Substitutions in a nanobody against a Georhizobium profundi protein

How can a nanobody cover exposed hydrophobic side chains without stranding the charged groups between them? This site on a DUF6894 domain-containing protein from Georhizobium profundi poses that problem with an acidic helix beside strands and loops of mixed character. All structures and binding effects here are computed, not measured.

Target: MSIPMPRYFFDVIDAAGVHRDQEGQLFPTAQAADDEALIALLDIAREDMPKRRGGSLRIDVRNDQDNSIARKFLEVHQDVIEG

Starting nanobody: QVQLVESGGGLVQAGDSLRLSCAASGRTLGSQIDGWFRQALGKEREFVAVIISAGGTTYYTDSVKGRFTISRDNAKNTVYLQMNSLKPEDTAVYYCARYYITSSDDGETSEPKYYWGQGTQVTVSS

Here is the predicted structure of the unmutated complex.
């Protein structure tokens, strides 16, 4: 007997636009998907934000009924201090 | 661009063990989720196991819990499925899959987030 796992979708939004997830991935619970979204946010930010010298990044988690169930935000602001 | 190649399948008897390997070439930054799926003759492909980035947490379909273990060796870019106490019902083609949460293809709309291997046959005789 196989119990279907729910599918979750991870849209990535940054200054370049929205990268909508059309494939998704199976997770046993919404909490597992939510935890993964946080890790993904930090991994992407580590790669992208030094190149952009900050900015904003968002991941929206959707379930298989296209309902948004979680959002993760990261913003990095830079003040330039001149003498 | 990621390519996945499974190995380790074969013909075994009920009660035996097998270890499947999934060697990946290439990688993309972002969250990497590796999984194993299987498809028995005349059936839909079904989920077997997944290992996620959050602490390396693993999840299994009920029929394999306690018998199968997914693991990952990041240094070798390889994912494993240890299959113990095999049953005839485990007979299937086993596929590894890798899924990424990433923004790495800005402006490139055709790049897949999901990669599949070609599969390896596992046959368990009674």

Numbering runs sequentially along each chain, not by an antibody scheme. Substituted residues belong to the binder, and their contact partners to the target. Each variant is built from the running best, initially the starting nanobody.

Does the variant with tyrosine 59 to leucine and lysine 113 to tyrosine bind less well than the running best?

Result: Yes, far less well by prediction. Tyr59 in CDR2 rests against Pro28 and Ala32, while Lys113 in CDR3 touches His19 and hydrogen-bonds with Phe10 and Glu23. The variant cannot be placed reliably on the target, so neither substitution can be singled out.

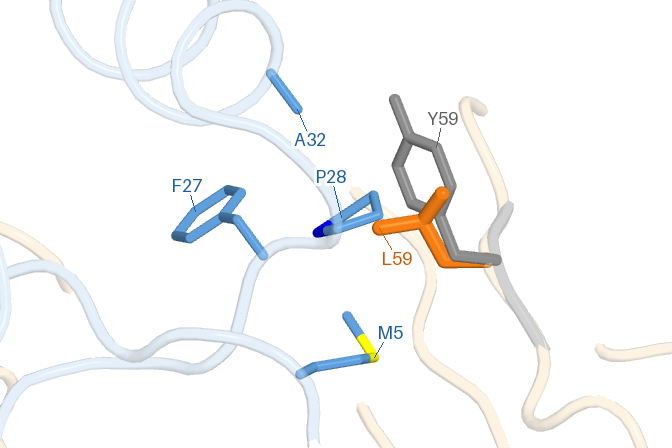
Tyrosine 59 to leucine, overlaid on the earlier pose near Met5, Phe27, Pro28 and Ala32, with the old side chain gray, the new orange and target residues blue. These views use one predicted model apiece and draw its polar contacts as dashes; some don't hold up in repeat predictions, and the text doesn't count them.

Is serine 53 to tyrosine with tyrosine 59 to phenylalanine a downgrade?

Result: Yes, a large predicted downgrade, with no dependable pose. Ser53 in CDR2 hydrogen-bonds to Glu36 through both backbone and side chain. A bulky ring may not fit there, though the hydroxyl lost at 59 could also matter.

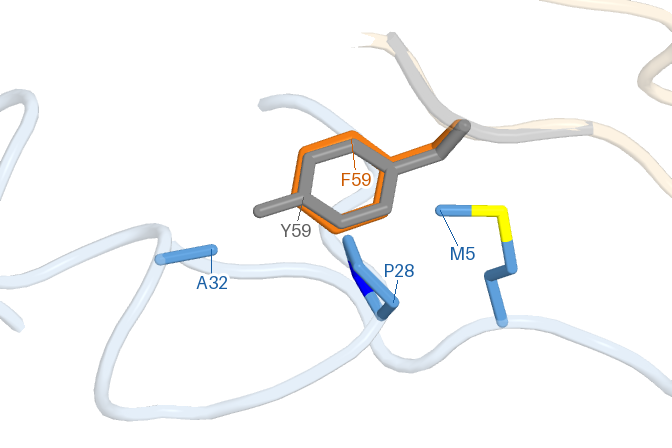
Tyrosine 59 to phenylalanine, overlaid on the earlier pose near Met5, Pro28 and Ala32.

Is serine 31 to methionine with alanine 54 to asparagine better, worse or the same for binding?

Result: Worse, as modelled. Ser31 in CDR1 and Ala54 in CDR2 both hydrogen-bond to Glu36 on the helix. Methionine removes a hydroxyl and both substitutions add bulk, but the uncertain pose leaves the cause open.

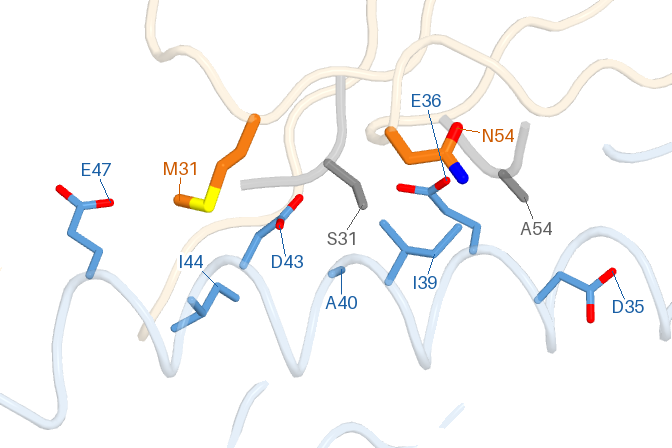
Serine 31 to methionine and alanine 54 to asparagine, near Glu36, Ile39 and Ala40.

What happens to binding with isoleucine 52 to tyrosine and lysine 113 to tyrosine?

Result: Predicted binding improves greatly, and this becomes the running best. In CDR2, Ile52 touches only Phe27, whereas tyrosine spans Leu26 to Pro28 and hydrogen-bonds to the Leu26 backbone. Tyr113 keeps a bond to the Phe10 backbone, adds one to His19 and lies along His19 to Asp21. Binder Ser31 also trades its Glu36 bond for bonds to Asp43. Both rings plausibly combine coverage with polar anchoring, but their shares are unresolved. Evidently Tyr113 is tolerated, despite its earlier showing with Leu59.

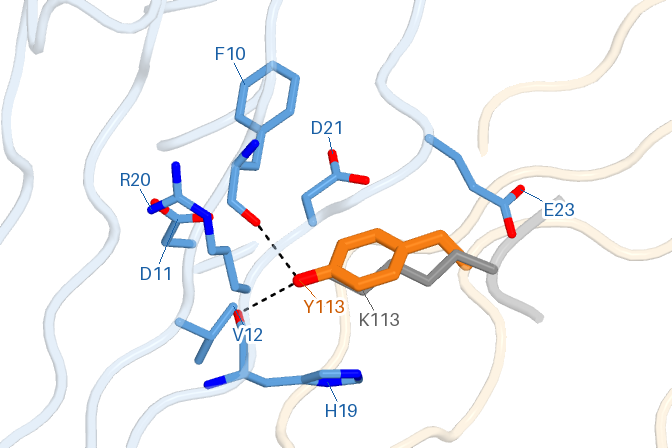
Lysine 113 to tyrosine, near Phe10, His19, Arg20 and Asp21.

Do leucine 29 to isoleucine and alanine 54 to leucine leave affinity intact?

Result: Yes, predicted affinity is about the same, and the running best stands. In CDR1, Leu29 only grazes Asp43, while isoleucine meets Glu47. Leu54 contacts Asp35 and Ile39 but loses alanine's backbone bond to Glu36, and binder Ser31 lets go of Asp43. Added packing may offset lost hydrogen bonds.

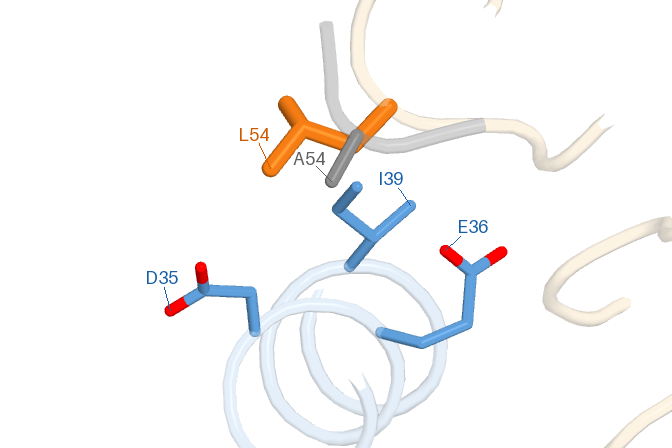
Alanine 54 to leucine, near Asp35, Glu36 and Ile39.

What would you expect serine 104 to threonine to do to binding strength?

Result: Probably nothing, by prediction, and it is not kept. Either CDR3 residue leans on His19, although threonine lacks serine's backbone bond to it. The extra methyl seems to offer little.

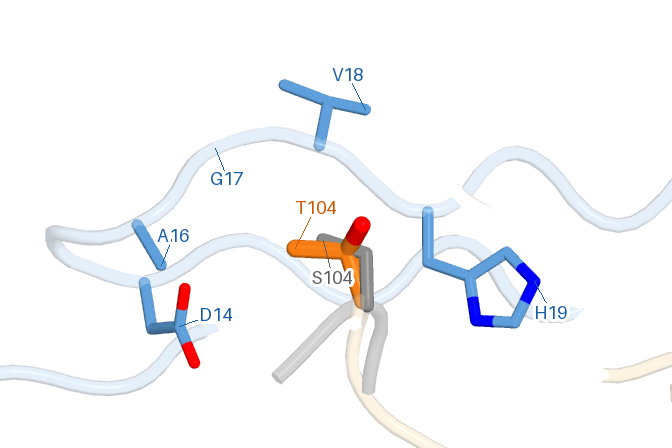
Serine 104 to threonine, near Gly17, Val18 and His19.

Does the variant with leucine 29 to arginine and tyrosine 59 to glutamine bind less well?

Result: No, it is predicted to bind better and becomes the running best. Arg29 replaces a glancing contact with a salt bridge to Glu47, a natural match for an acidic helix. Gln59 keeps tyrosine's contact with Met5 and also reaches Pro28. Either substitution could supply the gain.

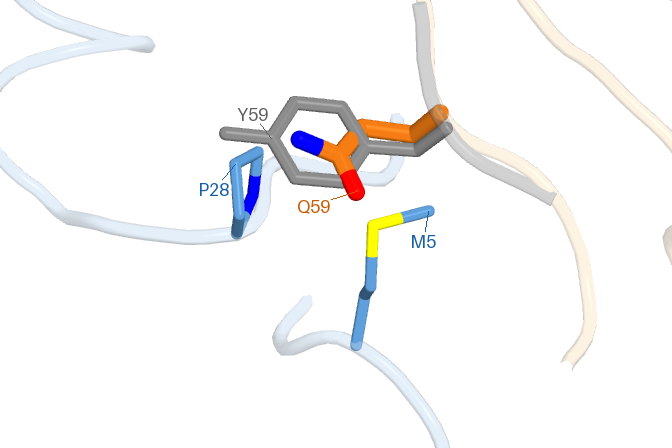
Tyrosine 59 to glutamine, near Met5 and Pro28.

Should serine 103 to lysine with serine 104 to tyrosine be considered a downgrade?

Result: No, the prediction is a lateral move, and neither is kept. In CDR3, Lys103 replaces a hydrogen bond to Asp48 with salt bridges to Asp14 and Asp48, but approaches the target's Arg52. Tyr104 extends contact from His19 to Ala16 and Gly17. Repulsion and the cost of shedding water may cancel these additions.

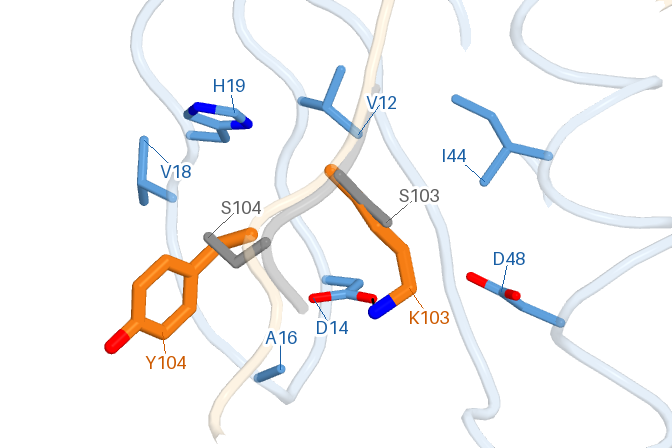
Serine 103 to lysine and serine 104 to tyrosine, near Asp14, Ala16, His19 and Asp48.

Is tyrosine 99 to phenylalanine with serine 103 to arginine better, worse or the same?

Result: Far worse, as computed. Tyr99 in CDR3 hydrogen-bonds to Asp21 and touches Phe10, Gly24 and Gln25, but phenylalanine retains only Gln25. Arg103 bridges to Asp14 and Asp48 while losing serine's backbone bond to His19, and binder Ser31 loses Asp43. The new salt bridges apparently cannot compensate.

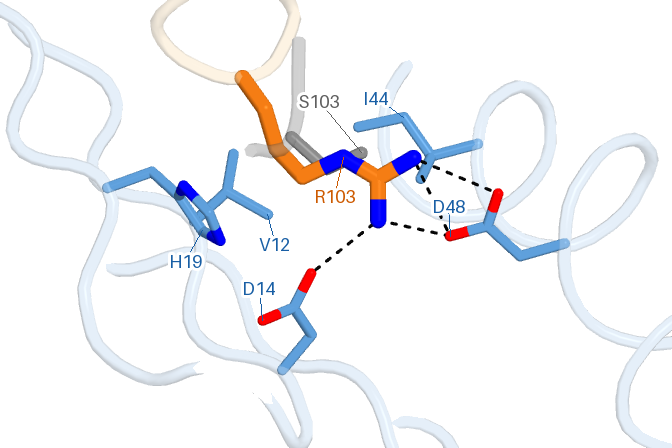
Serine 103 to arginine, near Val12, Asp14, His19 and Asp48.

What happens with tyrosine 99 to phenylalanine and isoleucine 101 to leucine?

Result: Modelled binding gets weaker. In CDR3, Leu101 keeps isoleucine's contacts with Phe10 and Ala40 and adds Val12, yet Phe99 again lacks the Asp21 bond. That recurring loss suggests the hydroxyl matters, although neither variant isolates it.

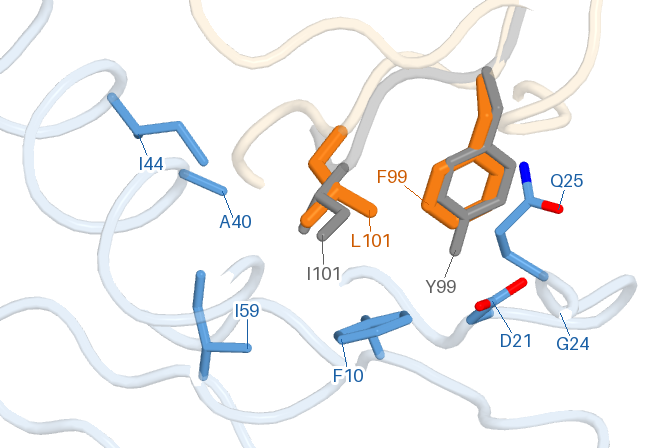
Isoleucine 101 to leucine and tyrosine 99 to phenylalanine, near Phe10, Asp21, Gln25 and Ala40.

Does tyrosine 52 to proline leave affinity intact?

Result: No, predicted affinity drops sharply. The Leu26 backbone bond and the contacts with Phe27 and Pro28 vanish, and proline finds no lasting partner. This lone substitution shows that the position matters, though proline may also distort CDR2.

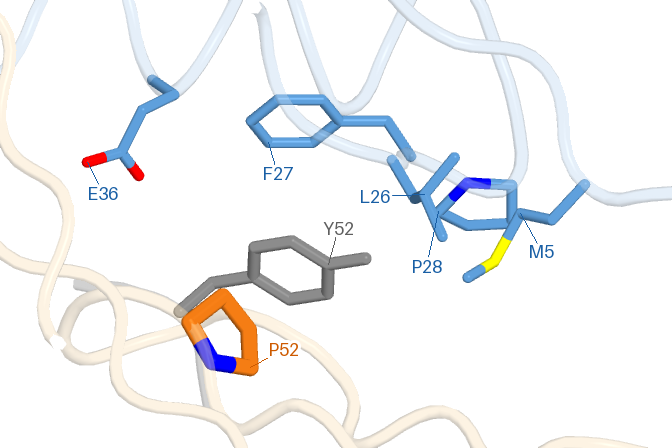
Tyrosine 52 to proline, near Leu26, Phe27 and Pro28.

What would you expect from tyrosine 52 to leucine with isoleucine 101 to tryptophan?

Result: Much weaker predicted binding, without a trustworthy pose. Leucine cannot make tyrosine's hydrogen bond to Leu26, and tryptophan may overfill the space by Phe10 and Ala40. Either could be responsible.

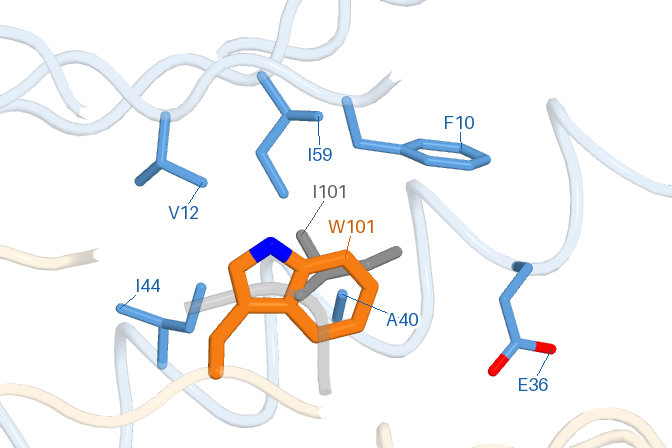
Isoleucine 101 to tryptophan, overlaid on the earlier pose near Phe10, Val12 and Ala40.

Does the glutamate 111 to aspartate variant bind less well?

Result: No, about as well by prediction, and it is not kept. Glu111 in CDR3 makes a backbone bond to His19, which the shorter aspartate merely brushes. That bond appears dispensable.

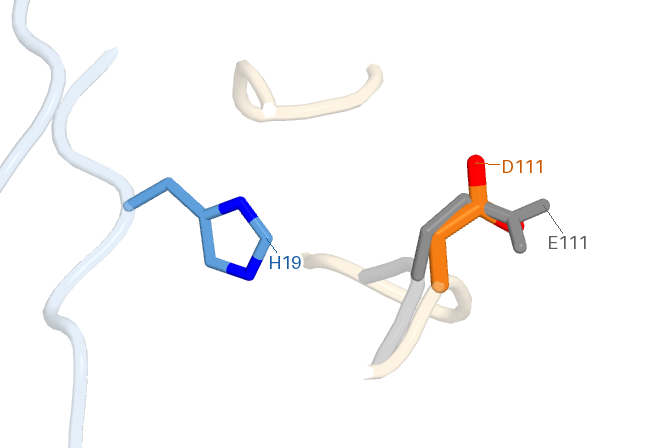
Glutamate 111 to aspartate, near His19.

Is isoleucine 101 to methionine a downgrade?

Result: No, it is a predicted upgrade and becomes the running best. Methionine touches Phe10 and Ala40 just as isoleucine does, so its partners alone do not explain the gain. Its flexible, unbranched chain may let neighbors settle: binder Arg29 gains a salt bridge to Asp43, binder Tyr52 reaches Glu36, and binder Thr102 adds a bond to His19.

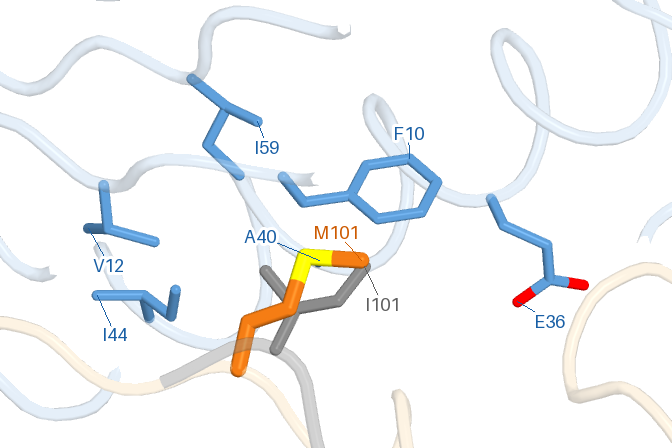
Isoleucine 101 to methionine, near Phe10, Val12 and Ala40.

Is serine 53 to valine with serine 110 to glutamate better, worse or the same?

Result: Far worse by prediction, with no reliable placement. Valine lacks the hydroxyl that Ser53 offers Glu36. Ser110 in CDR3 touches Gln22, and glutamate there brings negative charge toward an already acidic loop. Both are plausible causes.

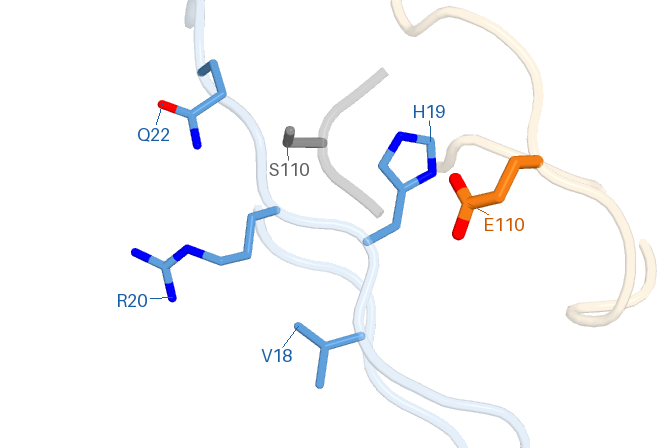
Serine 110 to glutamate, overlaid on the earlier pose near Arg20 and Gln22.

What happens with tyrosine 99 to histidine and threonine 109 to phenylalanine?

Result: Computed binding weakens. His99 keeps Gln25 but loses Asp21 and Gly24. In CDR3, Phe109 spreads from Val12 to His19 but gives up threonine's backbone pairing with Val18 and Arg20. Broader coverage seems a poor exchange for these hydrogen bonds.

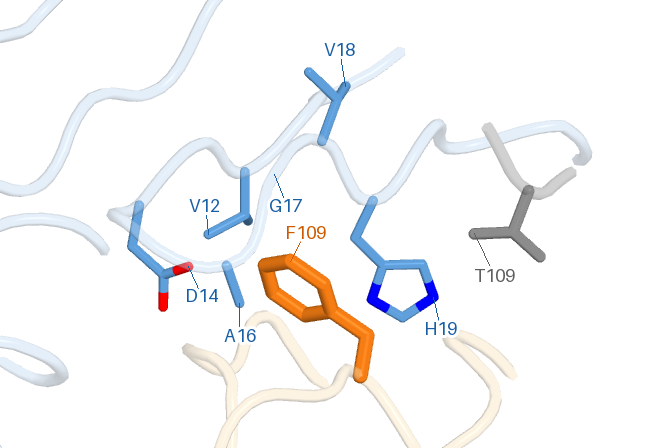
Threonine 109 to phenylalanine, with the old binder overlaid on the new pose near Val12, Asp14, Val18 and His19.

The overall best carries Arg29, Tyr52, Gln59, Met101 and Tyr113. It has a confidently modelled interface and is predicted to bind far better than the start.

Final nanobody: QVQLVESGGGLVQAGDSLRLSCAASGRTRGSQIDGWFRQALGKEREFVAVIYSAGGTTQYTDSVKGRFTISRDNAKNTVYLQMNSLKPEDTAVYYCARYYMTSSDDGETSEPYYYWGQGTQVTVSS

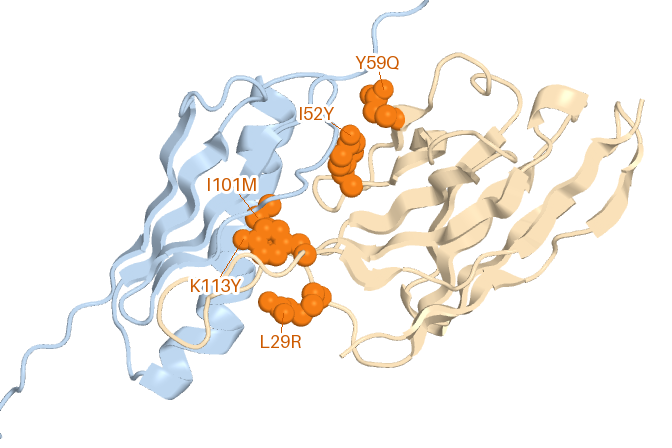
The whole final complex, target pale blue and binder pale orange, with side chains that differ from the start as orange spheres.

For this target, the predictions favor tyrosines that cover surface while making hydrogen bonds: binder position 52 at Leu26 to Pro28, 99 at Asp21, and 113 at Phe10 and His19. They favor flexible methionine at 101 against Phe10 and Ala40, and arginine at 29 facing the acidic helix, paired with glutamine at 59. Serines at 31 and 53 supply hydrogen bonds to Asp43 and Glu36, while Thr109 pairs its backbone with Val18 and Arg20.

The predictions disfavor proline at 52 and, less certainly because other substitutions came along, replacing Tyr99 or Ser53 or placing tryptophan at 101. Extra salt bridges from 103 and extra bulk at 104 bring no evident benefit, so added contacts alone are a poor guide.